User: The target is a YCII-related domain-containing protein from Actinomycetes.

Target sequence: MNHYLLIYGRREGRLLAQEEFRDGRAALRGRFAAEARYADDPDVEVVVLGSRSLEGLKKTHARYFASVQDIAASALR

Starting antibody Fv, each chain numbered sequentially: VH: QVQLQQSGPRLVRPSQTLSLTCAISGDSVTSPTETWNWIRQSPSRGLEWLGYTQYRGRWKNDYAVSVKSRITVNPDTSRNQFTLQLNSVTPEDTALYYCARPETPVYFGYWGQGTLVTVSS VL: QSALTQPASVSGSPGQSITISCTGTSSDVRRWDLVSWYQQHPDKAPKVLLYYADVRASGVSSRFSGSKSGNTASLTISGLQAEDQADYHCSSFLGRGRFVFGGGTKLTVL

Predicted structure:
């Protein structure tokens, strides 16, 4: 089980940062740091999600990993 | 391979403004995930975080309380640089000045080479 | 806020373990989970050893370990080597991109 800290910019429509942790306690400390860093920015979303792999996480939480351009390109195919 | 290259004068007279520049390669001063920081080091006070500039839709700045009334950190997007201006310097501002960028929210992974600035008559 | 307090100097012999403390005033235990440690050799910029109090940065020897208790974070160097002679700094992340550093500790390897 891996833990993924995702910092998502709603203004940018994409991830601003991503960090993988094997240790859930380190991931929670990372979440706290990120929440504290972006406390005054309503357009930044900070989440920690558990998954066996990044590939699996991308399937279940695709909105964090797709850009508007990538989504549009995929839809046209 | 983010690299930070510093420049600026090494001698400043009391009451003048200390100005230093940090040129960025391998990253952008407008990167929304990054703060662009100045840190100084002296034998009497050790390392001291001074402040940063950051772009998140608009430019934001934050500064250490000890220097807040005298400090400005400005970006220069056309040259991909940022500057430190510290007004009204005294000999207590003599220090080795670093520019720095975090690698995670909690530590600085990228540092400039350092500039020793002496404030004296 | 209070500065972080470190001993001004410590010394040890090759092969020994040494510990450097970093103490501040505690108003929030979560703040002490966000301590980082740096090693600095002469004429070089600081290099991170540990972050989140006890997580080793990439490429850092397992001889460096960290802990925290109350309002004190600690850096332990086991199997002390001559190359460990350097300055050591702790820092705390205060949120919103703000930081505070300790005064630094000079380690002498005798």
């Amino acid at each position: 089980m891996n833990h993924y800290l995702l910092i998502y910019g709603r203004r940018e429509g994409r991830l601003l940062a991503q960090e993988e942790f094997r240790d859930g306690r380190a991931a929670l400390r990372g979440r706290f740091a990120a929440e504290a860093r972006y406390a005054d920015d309503p357009d930044v979303e900070v989440v920690v999600l558990g998954s066996r792999s990044l590939e699996g996480l991308k399937k279940t939480h695709a909105r964090y990993f797709a850009s508007v351009q990538d989504i549009a390109a995929s839809a046209l195919r | 391979q983010v690299q930070l290259q510093q420049s600026g004068p090494r001698l400043v007279r009391p009451s003048q403004t200390l100005s230093l520049t940090c040129a960025i390669s391998g990253d952008s001063v407008t990167s929304p995930t990054e703060t662009w920081n100045w840190i100084r080091q002296s034998p009497s006070r050790g390392l001291e975080w001074l402040g940063y500039t950051q772009y998140r839709g608009r430019w934001k700045n934050d500064y250490a309380v000890s220097v807040k009334s005298r400090i400005t950190v400005n970006p220069d997007t056309s040259r991909n640089q940022f500057t430190l201006q510290l007004n009204s310097v005294t000999p207590e501002d003599t220090a080795l000045y670093y520019c720095a960028r975090p690698e995670t929210p909690v530590y600085f992974g990228y540092w400039g080479q350092g500039t020793l600035v002496t404030v004296s008559s | 806020q209070s500065a972080l307090t470190q001993p001004a100097s410590v010394s040890g012999s090759p092969g020994q373990s040494i510990t450097i403390s970093c103490t501040g005033t505690s108003s929030d235990v979560r703040r002490w989970d966000l301590v980082s440690w740096y090693q600095q050799h002469p004429d070089k910029a600081p290099k991170v050893l540990l972050y989140y109090a006890d997580v080793r940065a990439s490429g850092v020897s397992s001889r460096f370990s960290g802990s925290k208790s109350g309002n004190t974070a600690s850096l332990t160097i086991s199997g002390l080597q001559a190359e460990d002679q350097a300055d050591y700094h702790c820092s705390s992340f205060l949120g919103r991109g703000r930081f505070v550093f300790g005064g630094g500790t000079k380690l002498t390897v005798l």

Reply: All structures and binding effects here come from prediction, not laboratory measurement.

User: Heavy Arg56 in CDR-H2 forms salt bridges with target Glu12 and Asp41, close to target Arg11. Characterise the predicted outcome of R56F.

Reply: Impaired binding. The variant has no reliable pose to explain this, though phenylalanine cannot supply the polar partner those acids probably favor.

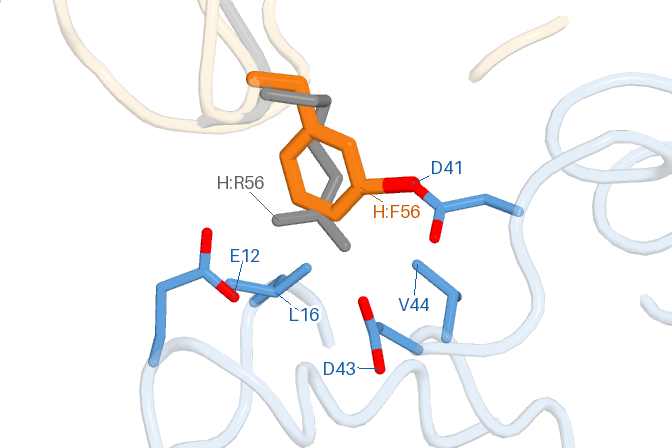
Heavy R56F, old side chain gray and new orange, with target residues including Glu12 and Asp41 in blue. Throughout, dashed lines are the polar contacts of just the one model drawn; some don't hold up in repeat predictions, and the text doesn't count them.

User: Does heavy R56S, replacing the same salt-bridging arginine, give better predicted affinity than the incumbent, the best design so far?

Reply: No, poorer affinity. The pose is again uncertain; serine alone may not compensate for the missing charge.

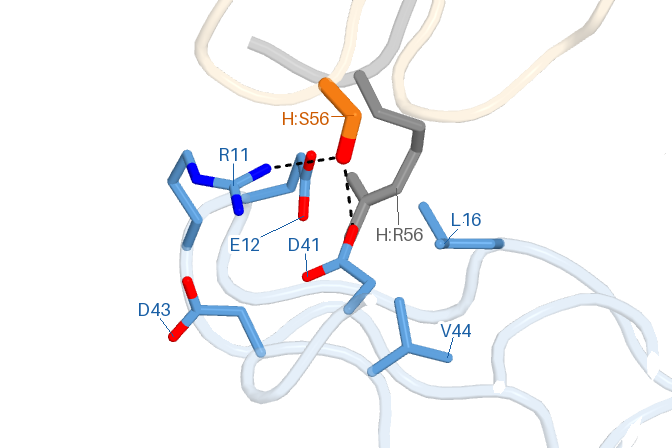
Heavy R56S with target Arg11, Glu12 and Asp41.

User: Heavy Pro105 in CDR-H3 rests against target Ala33 and Arg37. Does P105I make the binder less effective?

Reply: No, it is predicted to bind far better and becomes the incumbent. Ile105 also reaches target Ala34. Heavy Gln54 gains a hydrogen bond to target Arg37 as heavy Thr33 loses its own, and heavy Thr104 meets target Glu19. Isoleucine probably covers the alanine-rich helix better while freeing the loop from proline's constraint.

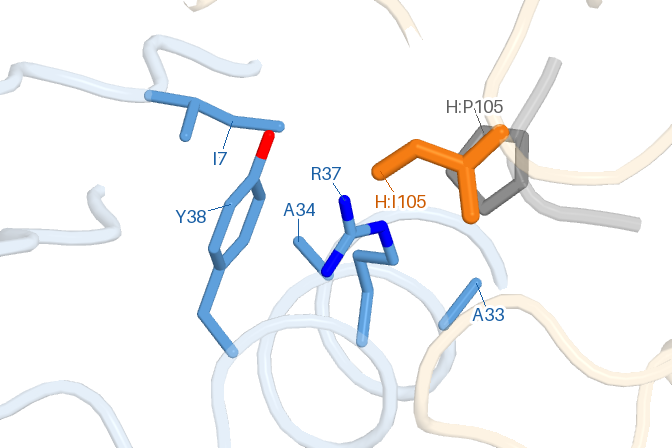
Heavy P105I with target Ala33, Ala34 and Arg37.

User: Heavy Thr104 now touches target Glu19. What is the outcome of T104E?

Reply: Impaired binding is predicted. Glu104 puts one negative charge beside another, and light Tyr52 loses a hydrogen bond to target Glu19. Repulsion likely outweighs a new salt bridge between heavy Lys60 and target Asp40.

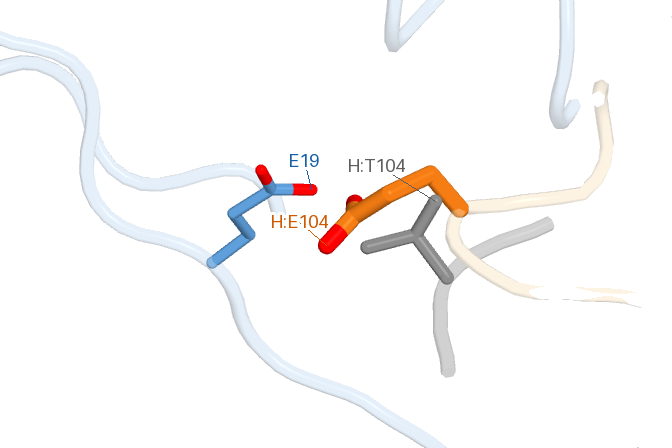
Heavy T104E with target Glu19.

User: Light Arg96 in CDR-L3 has a salt bridge to target Asp40 and a backbone hydrogen bond to target Ala36. Does R96V give better affinity?

Reply: No, predicted affinity is about equal, so the incumbent stays. Valine keeps the backbone bond, and heavy Lys60 takes over the salt bridge, perhaps compensating, although contacts with target Glu19 are lost.

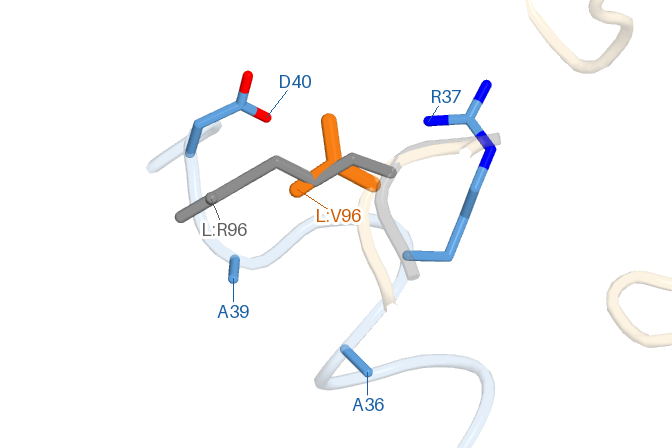
Light R96V with target Ala36 and Asp40.

User: Back at heavy Thr104, against target Glu19, does T104S make binding less effective?

Reply: No, it is modelled as more effective, and the swap is kept. Ser104 hydrogen-bonds to target Glu19, as does the backbone of heavy Ile105, which loses contact with target Arg37. Removing threonine's methyl may let the loop settle around the carboxylate.

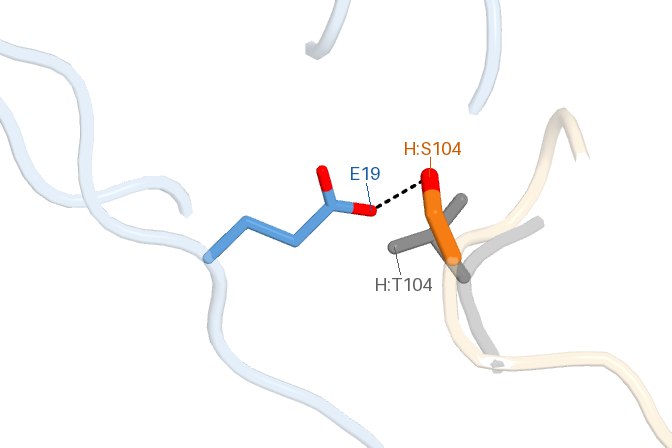
Heavy T104S with target Glu19.

User: Light Tyr52 in CDR-L2 lies against target Phe21, Arg29 and Gly30 and hydrogen-bonds to target Glu19. Characterise Y52E.

Reply: Predicted binding is greatly impaired, and no dependable pose emerges. Losing the ring and bringing an acid toward target Glu19 probably both hurt.

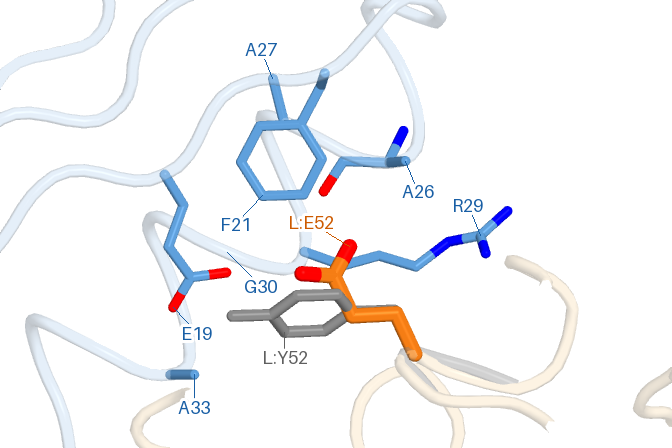
Light Y52E, overlaid on the earlier design's pose, with target Glu19, Phe21 and Arg29.

User: Heavy Gln54 in CDR-H2 hydrogen-bonds to target Arg37, while heavy Arg56 pairs with target Glu12 and Asp41. Do Q54Y and R56S together give better affinity?

Reply: Yes, better predicted affinity, and both carry forward. Tyr54 lies against target Arg37 and Asp41, and both new residues hydrogen-bond to that aspartate. Heavy Thr33 regains its backbone bond to target Arg37, and heavy Lys60 bonds to the backbone of target Asp40. R56S alone hurt the starting design, so serine may depend on its surroundings, but no variant isolates tyrosine's share.

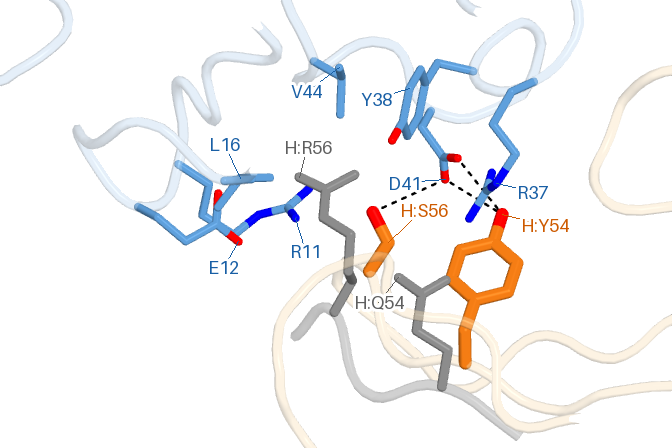
Heavy Q54Y and R56S with target Glu12, Arg37 and Asp41.

User: Heavy Ile105 now covers target Ala33, Ala34 and Arg37. Does I105L make the binder less effective?

Reply: No, it is predicted to be equally effective, and isoleucine stays. Leucine keeps those contacts and adds target Tyr38, suggesting that either aliphatic shape fits.

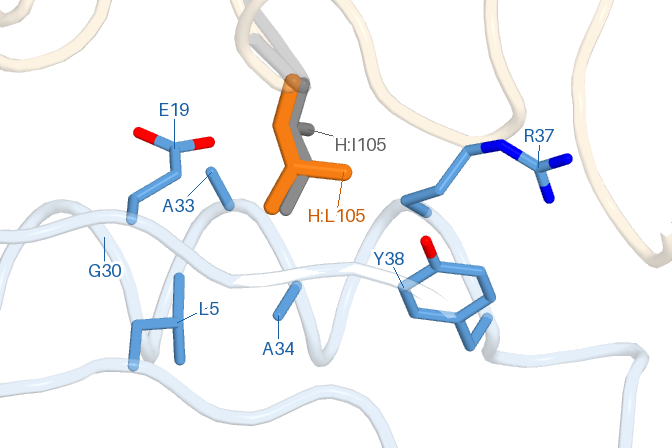
Heavy I105L with target Ala33, Ala34, Arg37 and Tyr38.

User: Heavy Lys60 in CDR-H2 bonds to target Asp40's backbone and pairs with target Asp41; light Gly95 in CDR-L3 grazes target Ala36. Characterise heavy K60Y with light G95V.

Reply: Computed binding is impaired. Tyr60 finds no lasting contact, Val95 still only brushes the target, and heavy Tyr54 loses target Asp41. Removing a positive charge beside two acids is a plausible cause, but the swaps cannot be separated.

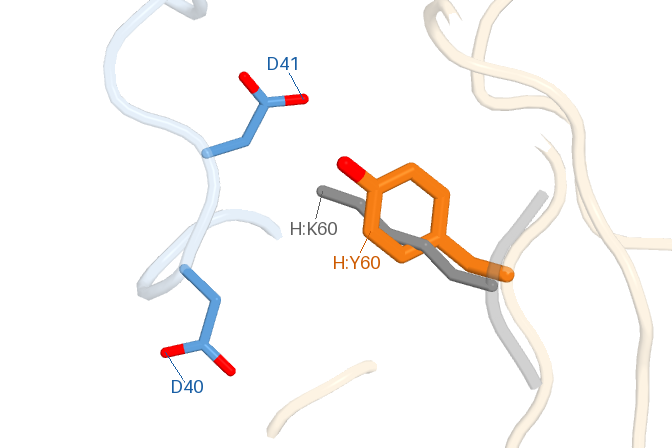
Heavy K60Y with target Asp40 and Asp41.

User: Heavy Ser56 hydrogen-bonds to target Asp41. Does S56T give better affinity than the incumbent?

Reply: No, far poorer predicted affinity. Thr56 only skims target Arg11 and Asp41, while heavy Ile105 and light Tyr52 each lose a contact with target Glu19. The extra methyl may misdirect the hydroxyl and shift the fit.

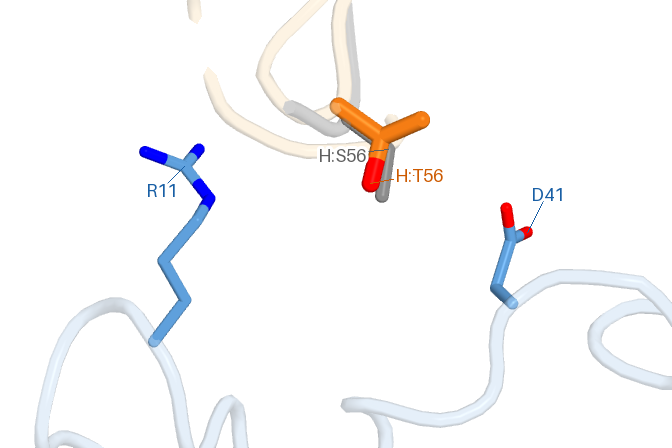
Heavy S56T with target Arg11 and Asp41.

User: Heavy Pro32 in CDR-H1 touches target Glu12 and Leu16. Does P32V make binding less effective?

Reply: No, modelled binding is about the same, and proline stays. Valine touches the same pair, so a small nonpolar side chain seems sufficient.

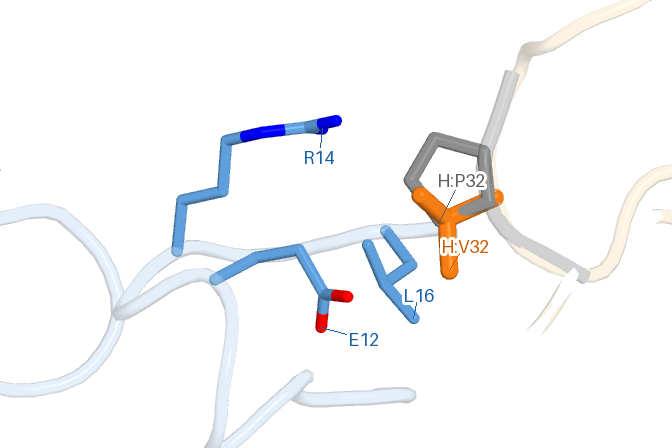
Heavy P32V with target Glu12, Arg14 and Leu16.

User: Heavy Ser56 bonds to target Asp41, and light Phe93 in CDR-L3 sits against target Ala33 and Arg37. Characterise heavy S56W with light F93Y.

Reply: Impaired binding is expected. Trp56 spreads across target residues including Arg11, Leu16 and Val44 but lacks serine's hydrogen bond, while Tyr93 keeps phenylalanine's contacts. The same contacts with target Glu19 disappear as with heavy S56T. Bulk at heavy 56 may displace the binder, though either swap could contribute.

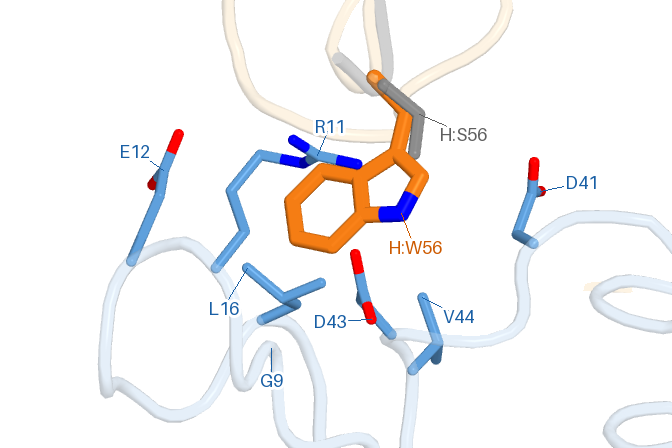
Heavy S56W with target Arg11, Leu16, Asp41 and Val44.

User: Light Tyr52 bonds to target Glu19, and light Gly97 in CDR-L3 just reaches target Arg37. Do Y52F and G97N give better affinity?

Reply: No, computed affinity is far poorer. Phe52 keeps its other partners but loses target Glu19, as does heavy Ile105. Light Tyr51 bonds to that glutamate instead, and Asn97 bonds to target Arg37. The missing hydroxyl may be responsible, but so may the loss of glycine's flexibility.

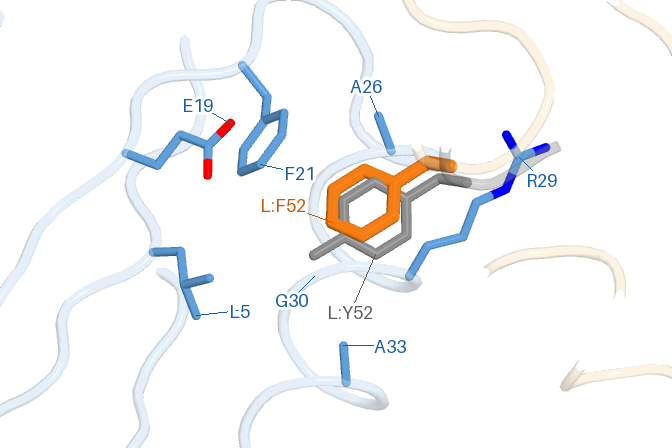
Light Y52F with target Glu19, Phe21, Arg29 and Gly30.

User: Heavy Thr33 in CDR-H1 touches target Tyr38 and has a backbone hydrogen bond to target Arg37. Does T33I make the binder less effective?

Reply: No, it is predicted to be equally effective, so threonine remains. Isoleucine retains both interactions and adds target Leu16, apparently to little benefit.

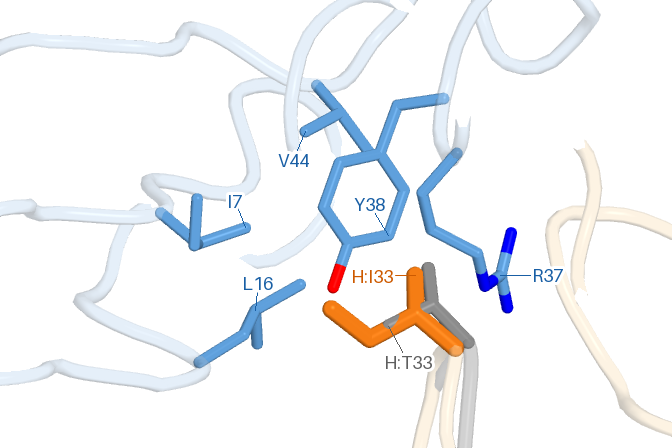
Heavy T33I with target Leu16, Arg37 and Tyr38.

User: Heavy Ser104 hydrogen-bonds to target Glu19. Characterise S104E.

Reply: Predicted binding is greatly impaired. The pose is too uncertain to read, but repulsion from target Glu19 would fit both this swap and heavy T104E.

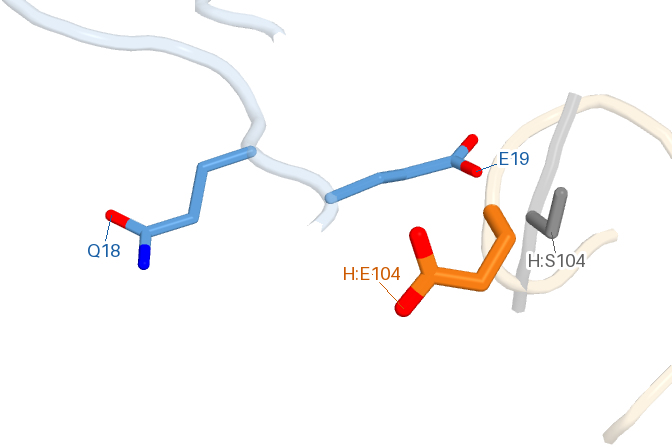
Heavy S104E, overlaid on the earlier design's pose, with target Gln18 and Glu19.

User: Which design is best overall?

Reply: The one carrying heavy Q54Y, R56S, T104S and P105I. It has a confidently modelled interface and is predicted to bind far better than the start.

Its sequence: VH: QVQLQQSGPRLVRPSQTLSLTCAISGDSVTSPTETWNWIRQSPSRGLEWLGYTYYSGRWKNDYAVSVKSRITVNPDTSRNQFTLQLNSVTPEDTALYYCARPESIVYFGYWGQGTLVTVSS VL: QSALTQPASVSGSPGQSITISCTGTSSDVRRWDLVSWYQQHPDKAPKVLLYYADVRASGVSSRFSGSKSGNTASLTISGLQAEDQADYHCSSFLGRGRFVFGGGTKLTVL

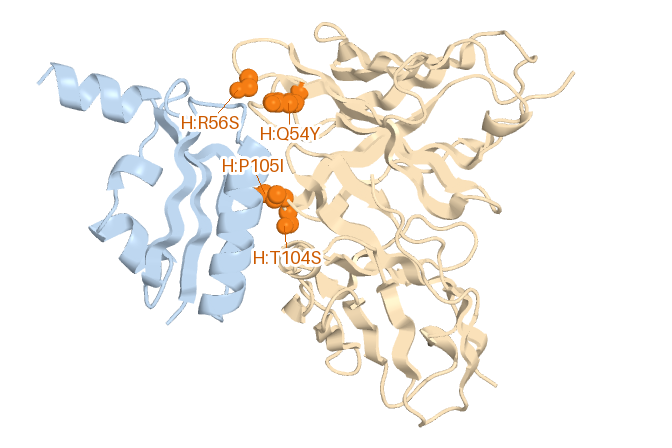
The final complex, target pale blue and binder pale orange, with side chains that differ from the start as orange spheres.

User: What does this target want from a binder?

Reply: The predictions favor isoleucine or leucine at heavy 105, against the target helix at Ala33 and Ala34. Around target Glu19 they favor neutral hydrogen-bond donors: serine at heavy 104 and tyrosine at light 52, whose ring also covers target Phe21, Arg29 and Gly30. Around target Asp41 they favor heavy Tyr54, Ser56 and Lys60 together, supplying two hydroxyls and a positive charge.

Heavy 32, heavy 33 and light 96 appear to tolerate the aliphatic swaps tried. The predictions argue against acids near target Glu19, threonine or aromatic rings at heavy 56, and removing heavy Arg56 on its own. Extra contact seems a poor trade when it disturbs the polar bonds to target Glu19 and Asp41.